Student: What is the starting design, and how does it sit on its target?

Tutor: It is a nanobody paired with a putative redox protein from Betaproteobacteria, and it has no well-defined placement on that protein. All structures and binding effects here are computed predictions rather than measurements.

Student: These are the sequences, each numbered consecutively along its chain.

Target: MSLTVSWSAANDDTPCLIQDGDLSWTSDIGRESGGSGDFPDPHQLLDSALGACTALTLQLYAKRKAIPLEAIQITITHQEEPGLYQLRRGIHLAGNLTEEQRADLLRIANKCPIHKVLSGQIALTTELA

Starting binder: QVQLVESGGGLVQAGGSLRLSCAASGRTSDIDSVGWFRQAPGKERESVAAIYLINGDTHYADSVKGRFTISRDNSKNTVYLQMNSLKPEDTAVYYCAANDRRRPSRLTEGAYWGQGTQVTVSS

The two are predicted to dock like this:
């Protein structure tokens, strides 16, 4: 339902707890901003959402289509400029794959839900609760 | 690197109350949640109650809702389980467990465990 991110001054450090139901993980500011480097920062979380969505979409599609995909490695890099967040996605596919199957998987990578979210319009509403 | 020590177990009559304590030491800044679990003889260990230390959010098993209350005292690195209206079915070894913020976790898991304390509820 809702994802909660919490921080308290009583903790005497910067990391934030992220909760979704009974599942939790941690994020922190990046090392260049004073973080320890022990936790993913918000840009890493964003980039990893695209990478994970891509890999998950490809593996499920390959299974459904009986494509003999053996392994996936996704590399995500970004560059940020005013008004522009550039994402590069490198895809390595291992297996006894035809060129047609490789092209099919590349096409499907562009259809993963997070790709669609990031390439579309995003509406943000902010309020004090 | 985190040590947990339970205390407060014992024998109590049905309808009675006990308060368990879980004291943490070591790298306590790495703990994001503390939970109580229990295991009766011949049964699998089950989650009873849990609390996130940063915001105080709590979770309870249905079998204990309204009877048990988990709470924290972060200044003493201690978590408590107040058990009221105890029933013979609550008889078990109770364990304190903590999760480490350095890895994703669920409240039904534990990275660090105490040795357990026996709770026996007589009829």
């Amino acid at each position: 339902m809702s994802l909660t991110v919490s921080w308290s001054a009583a903790n005497d450090d910067t990391p934030c707890l992220i909760q979704d139901g009974d599942l939790s993980w941690t994020s922190d500011i990046g090392r260049e901003s004073g973080g320890s480097g022990d936790f993913p920062d918000p840009h890493q979380l964003l980039d990893s959402a695209l990478g994970a969505c891509t890999a998950l979409t490809l593996q499920l599609y390959a299974k459904r289509k009986a494509i003999p995909l053996e392994a996936i490695q996704i590399t995500i890099t970004h560059q940020e400029e005013p008004g522009l967040y550039q994402l590069r996605r490198g895809i390595h596919l291992a297996g006894n794959l035809t060129e047609e199957q490789r092209a099919d998987l590349l096409r499907i990578a562009n259809k993963c839900p997070i790709h669609k979210v990031l390439s579309g319009q995003i509406a943000l509403t902010t309020e004090l609760a | 690197q985190v040590q947990l020590v339970e205390s407060g177990g014992g024998l109590v009559q049905a309808g009675g109350s006990l308060r368990l304590s879980c004291a943490a030491s070591g790298r306590t800044s790495d703990i994001d949640s503390v939970g109580w679990f229990r295991q009766a003889p011949g049964k699998e260990r089950e989650s009873v109650a849990a609390i996130y230390l940063i915001n105080g959010d709590t979770h309870y098993a249905d079998s204990v809702k309204g009877r048990f209350t988990i709470s924290r005292d972060n200044s003493k690195n201690t978590v408590y389980l107040q058990m009221n209206s105890l029933k013979p079915e609550d008889t078990a070894v109770y364990y304190c467990a903590a999760n480490d913020r350095r890895r994703p976790s669920r409240l039904t898991e534990g990275a660090y465990w105490g040795q357990g304390t026996q709770v026996t509820v007589s009829s």

Taking this binder as the reference, meaning the best design so far, is weaker binding expected from Y52Q, in CDR2?

Tutor: Yes, weaker binding is predicted. A polar amide replaces an aromatic ring, but neither design docks convincingly, so contacts cannot explain the difference.

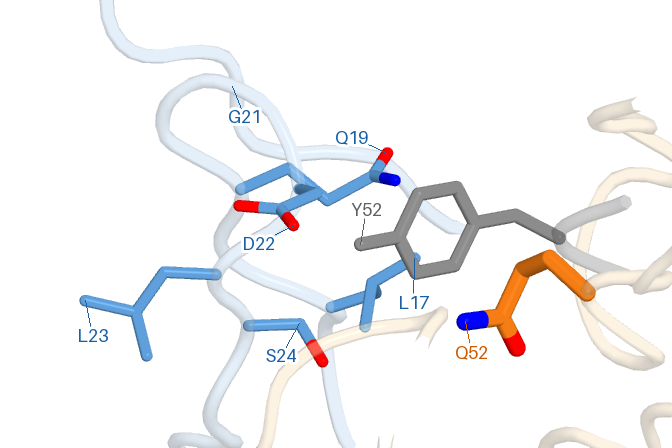
Y52Q with target Leu17, Gln19 and Ser24, showing the old side chain in gray, the new in orange and target residues in blue. Dashes in these pictures mark polar contacts in a single prediction; the text follows the consensus of the predictions, so the two can differ.

Student: Does P104T/S105T, in CDR3, make the association less stable?

Tutor: Yes, it is predicted to be less stable. Losing proline and adding branched side chains could reshape the loop, though the placement remains too uncertain to tell.

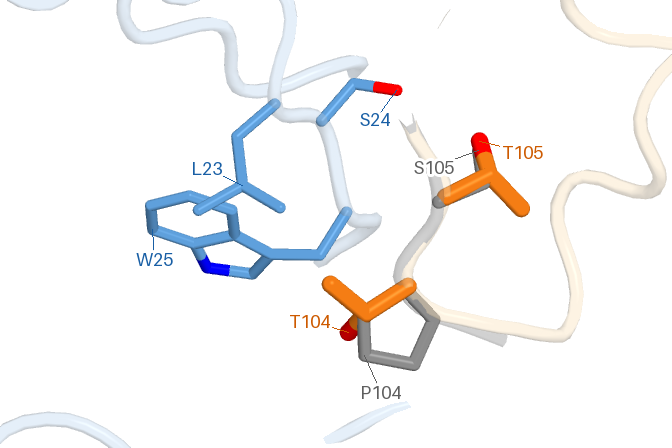
P104T/S105T with target Leu23, Ser24 and Trp25.

Student: True or false: S29K/L107I would cost some predicted binding.

Tutor: False; it gains predicted binding and becomes the reference. A defined pose emerges, in which binder Ile107, in CDR3, rests against target Asp22 and forms a backbone-to-backbone hydrogen bond with it. Binder Lys29, in CDR1, only grazes target Asp13, though their opposite charges may help. Neither substitution can take sole credit.

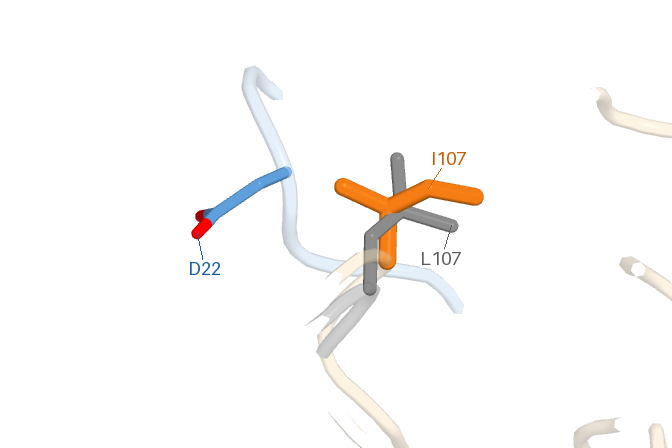
L107I with target Asp22.

Student: Where does Y52R/R101E stand relative to the reference?

Tutor: Far behind in predicted binding, with no reliable pose. In the reference, binder Tyr52 lies against target Leu17, Gln19 and Ser24. Binder Arg101, in CDR3, forms a salt bridge with target Asp13, contacts Pro15 and Phe39, and hydrogen-bonds through its backbone to Thr26. Glutamate could repel Asp13, while arginine may suit the Leu17 surface poorly.

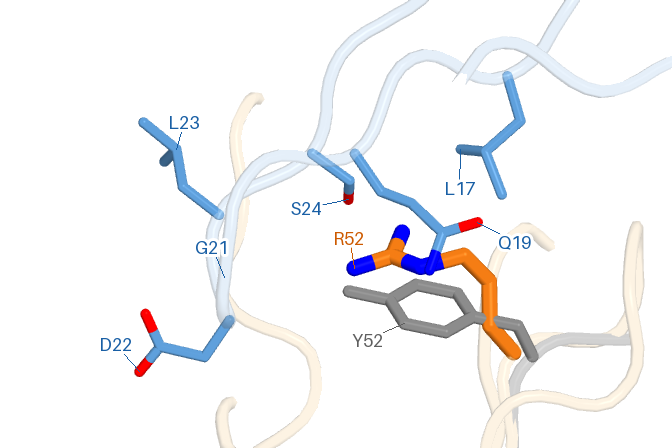
Y52R, laid onto the earlier design's pose, with target Leu17, Gln19 and Ser24.

Student: Assuming the D32S variant were built, would it beat the reference?

Tutor: Most likely, yes, according to the predictions, so it is carried forward. Binder Asp32, in CDR1, presses against target Leu17, whereas serine only brushes it. The gain plausibly comes from removing a charge beside a hydrophobic side chain, where it is hard to keep hydrated.

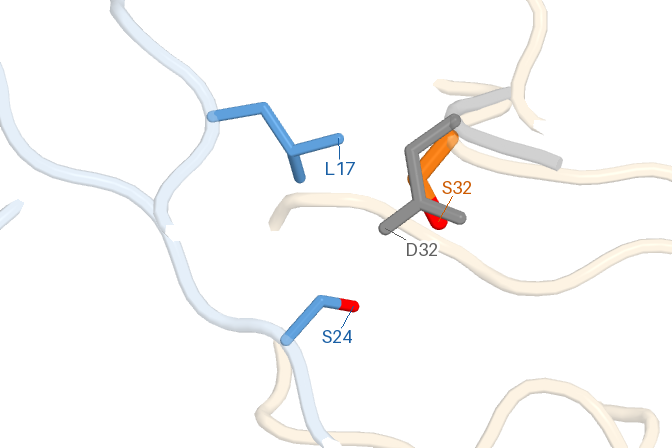
D32S with target Leu17 and Ser24.

Student: Does R101T/P104A reduce predicted binding?

Tutor: Yes, predicted binding drops sharply and the pose becomes uncertain. Threonine cannot reproduce binder Arg101's salt bridge with target Asp13, and alanine lacks the rigid ring that binder Pro104 sets against target Trp25. Either loss could matter.

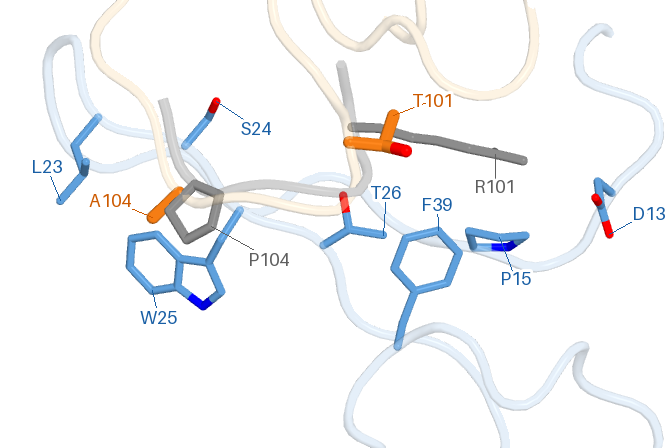
R101T/P104A with target Asp13, Pro15, Trp25, Thr26 and Phe39.

Student: Would I54T/D57N, in CDR2, be expected to bind less well than the reference?

Tutor: Yes, much weaker binding is predicted, with no settled placement. Binder Ile54 nestles against target Ser6, Trp7, Asn11 and Leu17, a partly hydrophobic patch that the smaller, polar threonine probably covers less well. Binder Asp57 hydrogen-bonds to target Gln19, and neutral asparagine may be a weaker partner.

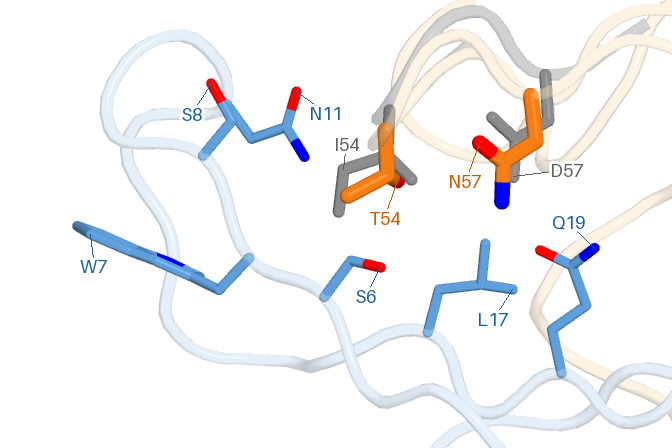
I54T/D57N with target Ser6, Trp7, Asn11, Leu17 and Gln19.

Student: Does S105G make the association less stable?

Tutor: Yes, far less stable in the model, which no longer finds a clear pose. Binder Ser105 hydrogen-bonds to Ser24, on a target strand, both through its side chain and backbone to backbone. Glycine removes the hydroxyl and adds flexibility, which may undermine the backbone pairing too.

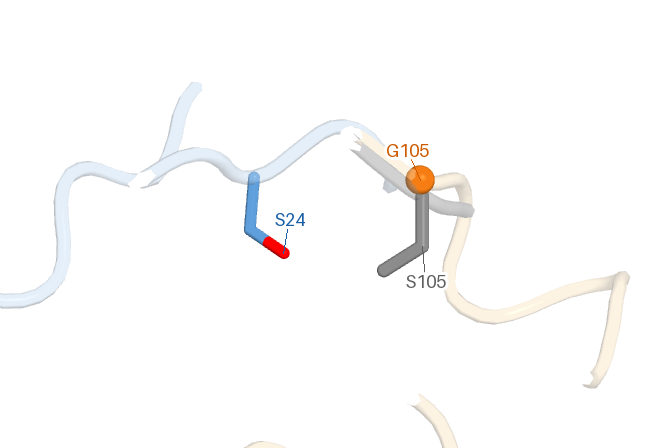
S105G with target Ser24.

Student: True or false: S32D/E109D would cost some predicted binding.

Tutor: True, binding is predicted to fall. Binder position 109, in CDR3, makes no lasting target contact with either side chain. Aspartate at binder position 32 again presses against target Leu17, and since the opposite substitution helped on its own, this is the likelier cause.

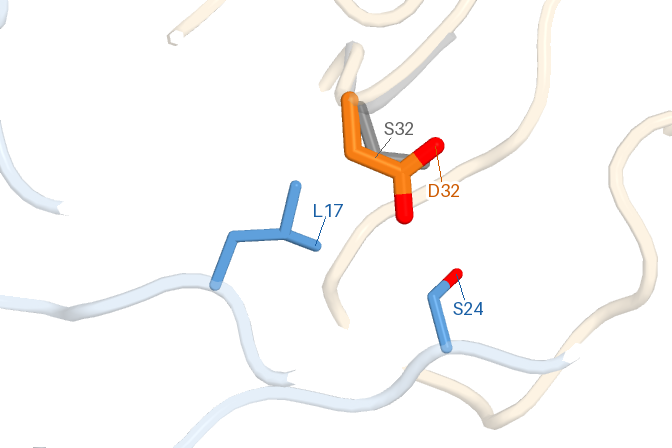
S32D with target Leu17 and Ser24.

Student: Where does N55D/R102T stand?

Tutor: Behind the reference in predicted binding, and its placement is unclear. Binder Asn55, in CDR2, hydrogen-bonds to target Ser6 and Gln19, and aspartate's side chain cannot donate hydrogen bonds as an amide does. Binder Arg102, in CDR3, leans on target Phe39, which the shorter threonine may struggle to reach.

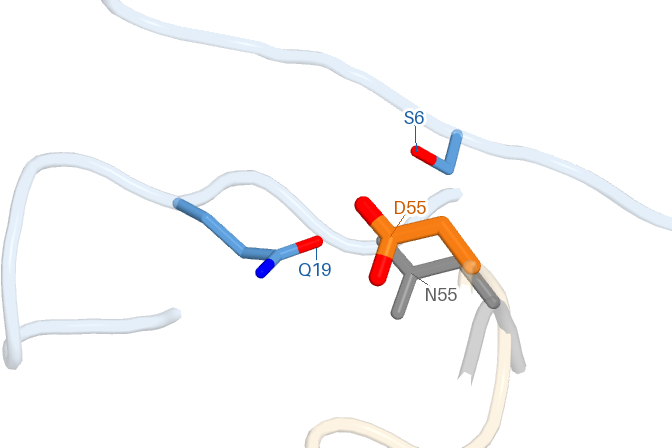
N55D with target Ser6 and Gln19.

Student: If P104I/R106Q were built, would it beat the reference?

Tutor: Probably not; it is predicted to fall far short, without a dependable pose. Binder Arg106 lies against target Asp22 and Leu23 and forms a salt bridge with Asp22, which neutral glutamine cannot do. The binder also gives up the Pro104 ring on target Trp25, so the causes are entangled.

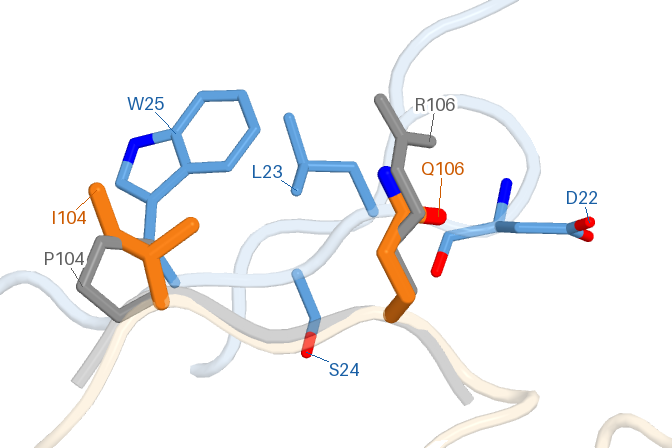
P104I/R106Q with target Asp22, Leu23, Ser24 and Trp25.

Student: Does R102G/P104V reduce predicted binding?

Tutor: Yes, it reduces predicted binding, although the binder stays docked. Its Gly102 hardly reaches target Phe39, and its Val104 meets target Leu23 instead of Trp25. Binder Asn55 picks up contact with target Ser6, apparently too little to offset the poorer coverage of those aromatic rings.

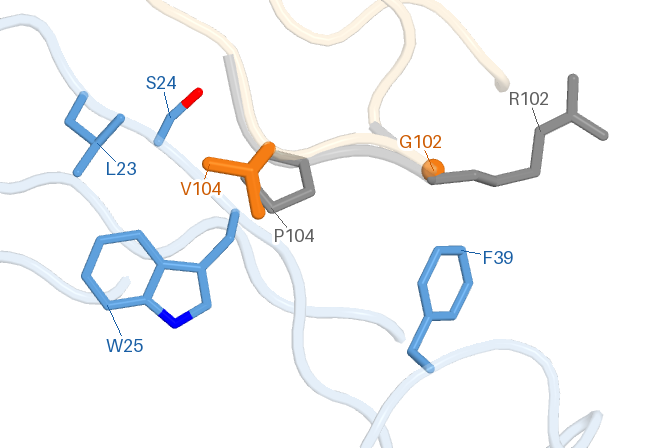
R102G/P104V with target Leu23, Trp25 and Phe39.

Student: Is weaker binding expected from Y52F/I54Y?

Tutor: No; better binding is predicted, and this becomes the reference. Binder Tyr54 keeps isoleucine's contacts with target Ser6, Trp7 and Leu17, reaches Cys16, and hydrogen-bonds to Asn11. Binder Phe52 still meets target Gln19 and Ser24 but trades Leu17 for Asp22. Elsewhere, binder Ser32 settles against target Leu17, and binder Asn55 loses its hydrogen bond to target Ser6. Tyrosine's broad ring and hydroxyl seem well matched to its partly polar patch, though the pair shares the credit.

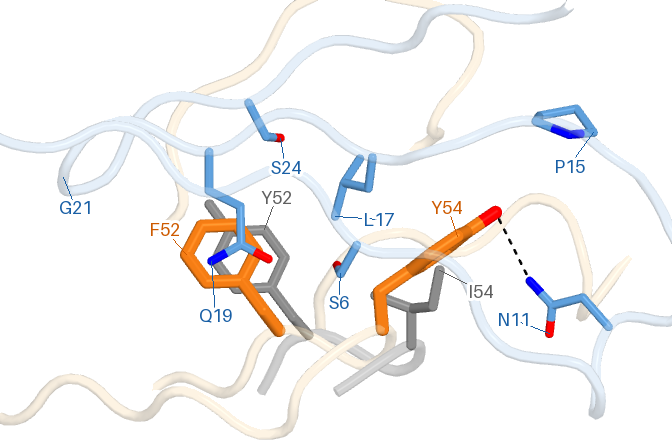
Y52F/I54Y with target Ser6, Asn11, Leu17, Gln19 and Ser24.

Student: Does D57E/H59Y, in CDR2, make the association less stable?

Tutor: Yes, the computed association is less stable. Binder Glu57 keeps the hydrogen bond to target Gln19. Binder His59 only skims target Gly21 and Asp22, whereas tyrosine hydrogen-bonds to the Gly21 backbone. The contacts do not explain the decline, and an added hydrogen bond evidently guarantees nothing.

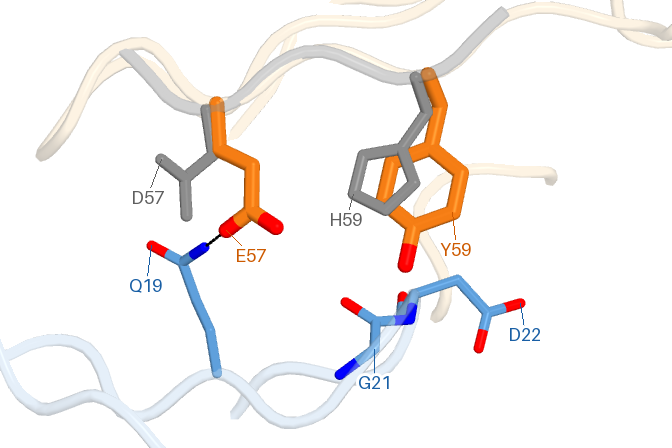
D57E/H59Y with target Gln19, Gly21 and Asp22.

Student: True or false: R102H/I107T would cost some predicted binding.

Tutor: False; it gains predicted binding and becomes the reference. Binder His102 keeps arginine's contact with target Phe39 and adds Asp38. Binder Thr107 preserves the contact and backbone hydrogen bond with target Asp22, and its polarity may suit that acidic neighbor. Binder Phe52 now reaches target Leu17, and binder His59 closes onto target Gly21 and Asp22, while binder Ser105 loses its side-chain bond to target Ser24. The gain may reflect a better overall fit rather than either substitution alone.

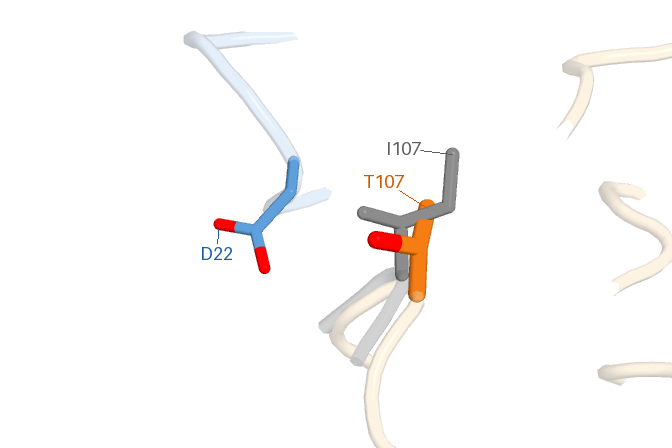
I107T with target Asp22.

Student: Which design is best overall?

Tutor: That last variant, which carries S29K/D32S/Y52F/I54Y/R102H/L107T relative to the start. It is predicted to bind far better than the starting design, with a confidently modelled interface.

Final binder: QVQLVESGGGLVQAGGSLRLSCAASGRTKDISSVGWFRQAPGKERESVAAIFLYNGDTHYADSVKGRFTISRDNSKNTVYLQMNSLKPEDTAVYYCAANDRHRPSRTTEGAYWGQGTQVTVSS

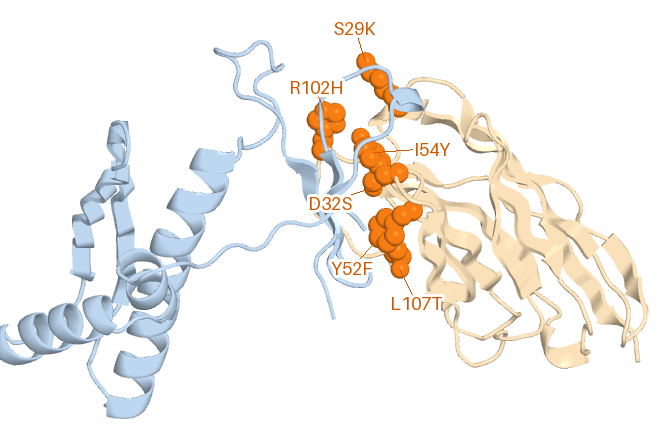
The whole final complex, with the target in pale blue, the binder in pale orange and side chains that differ from the start as orange spheres.

Student: So what does this target want from a binder?

Tutor: The predictions favor an interface carried by CDR2 and CDR3. In binder CDR2, they favor aromatic Phe52 and Tyr54 around target Leu17, Asn55 and Asp57 hydrogen-bonding to target Gln19, and His59 against target Gly21 and Asp22. Nearby, binder position 32 does better small and uncharged.

In binder CDR3, they favor positive Arg101 and Arg106 opposite target Asp13 and Asp22, and the rings of His102 and Pro104 against target Phe39 and Trp25, respectively. Binder Ser105 and Thr107 pair their backbones with target Ser24 and Asp22.

In the binder, they argue against aspartate at 32, glutamine at 52 and glycine at 105. Removing either salt-bridging arginine, replacing Pro104, or shrinking 54 or 102 to threonine also looks unfavorable, though those substitutions only appear in pairs, so their individual costs remain uncertain.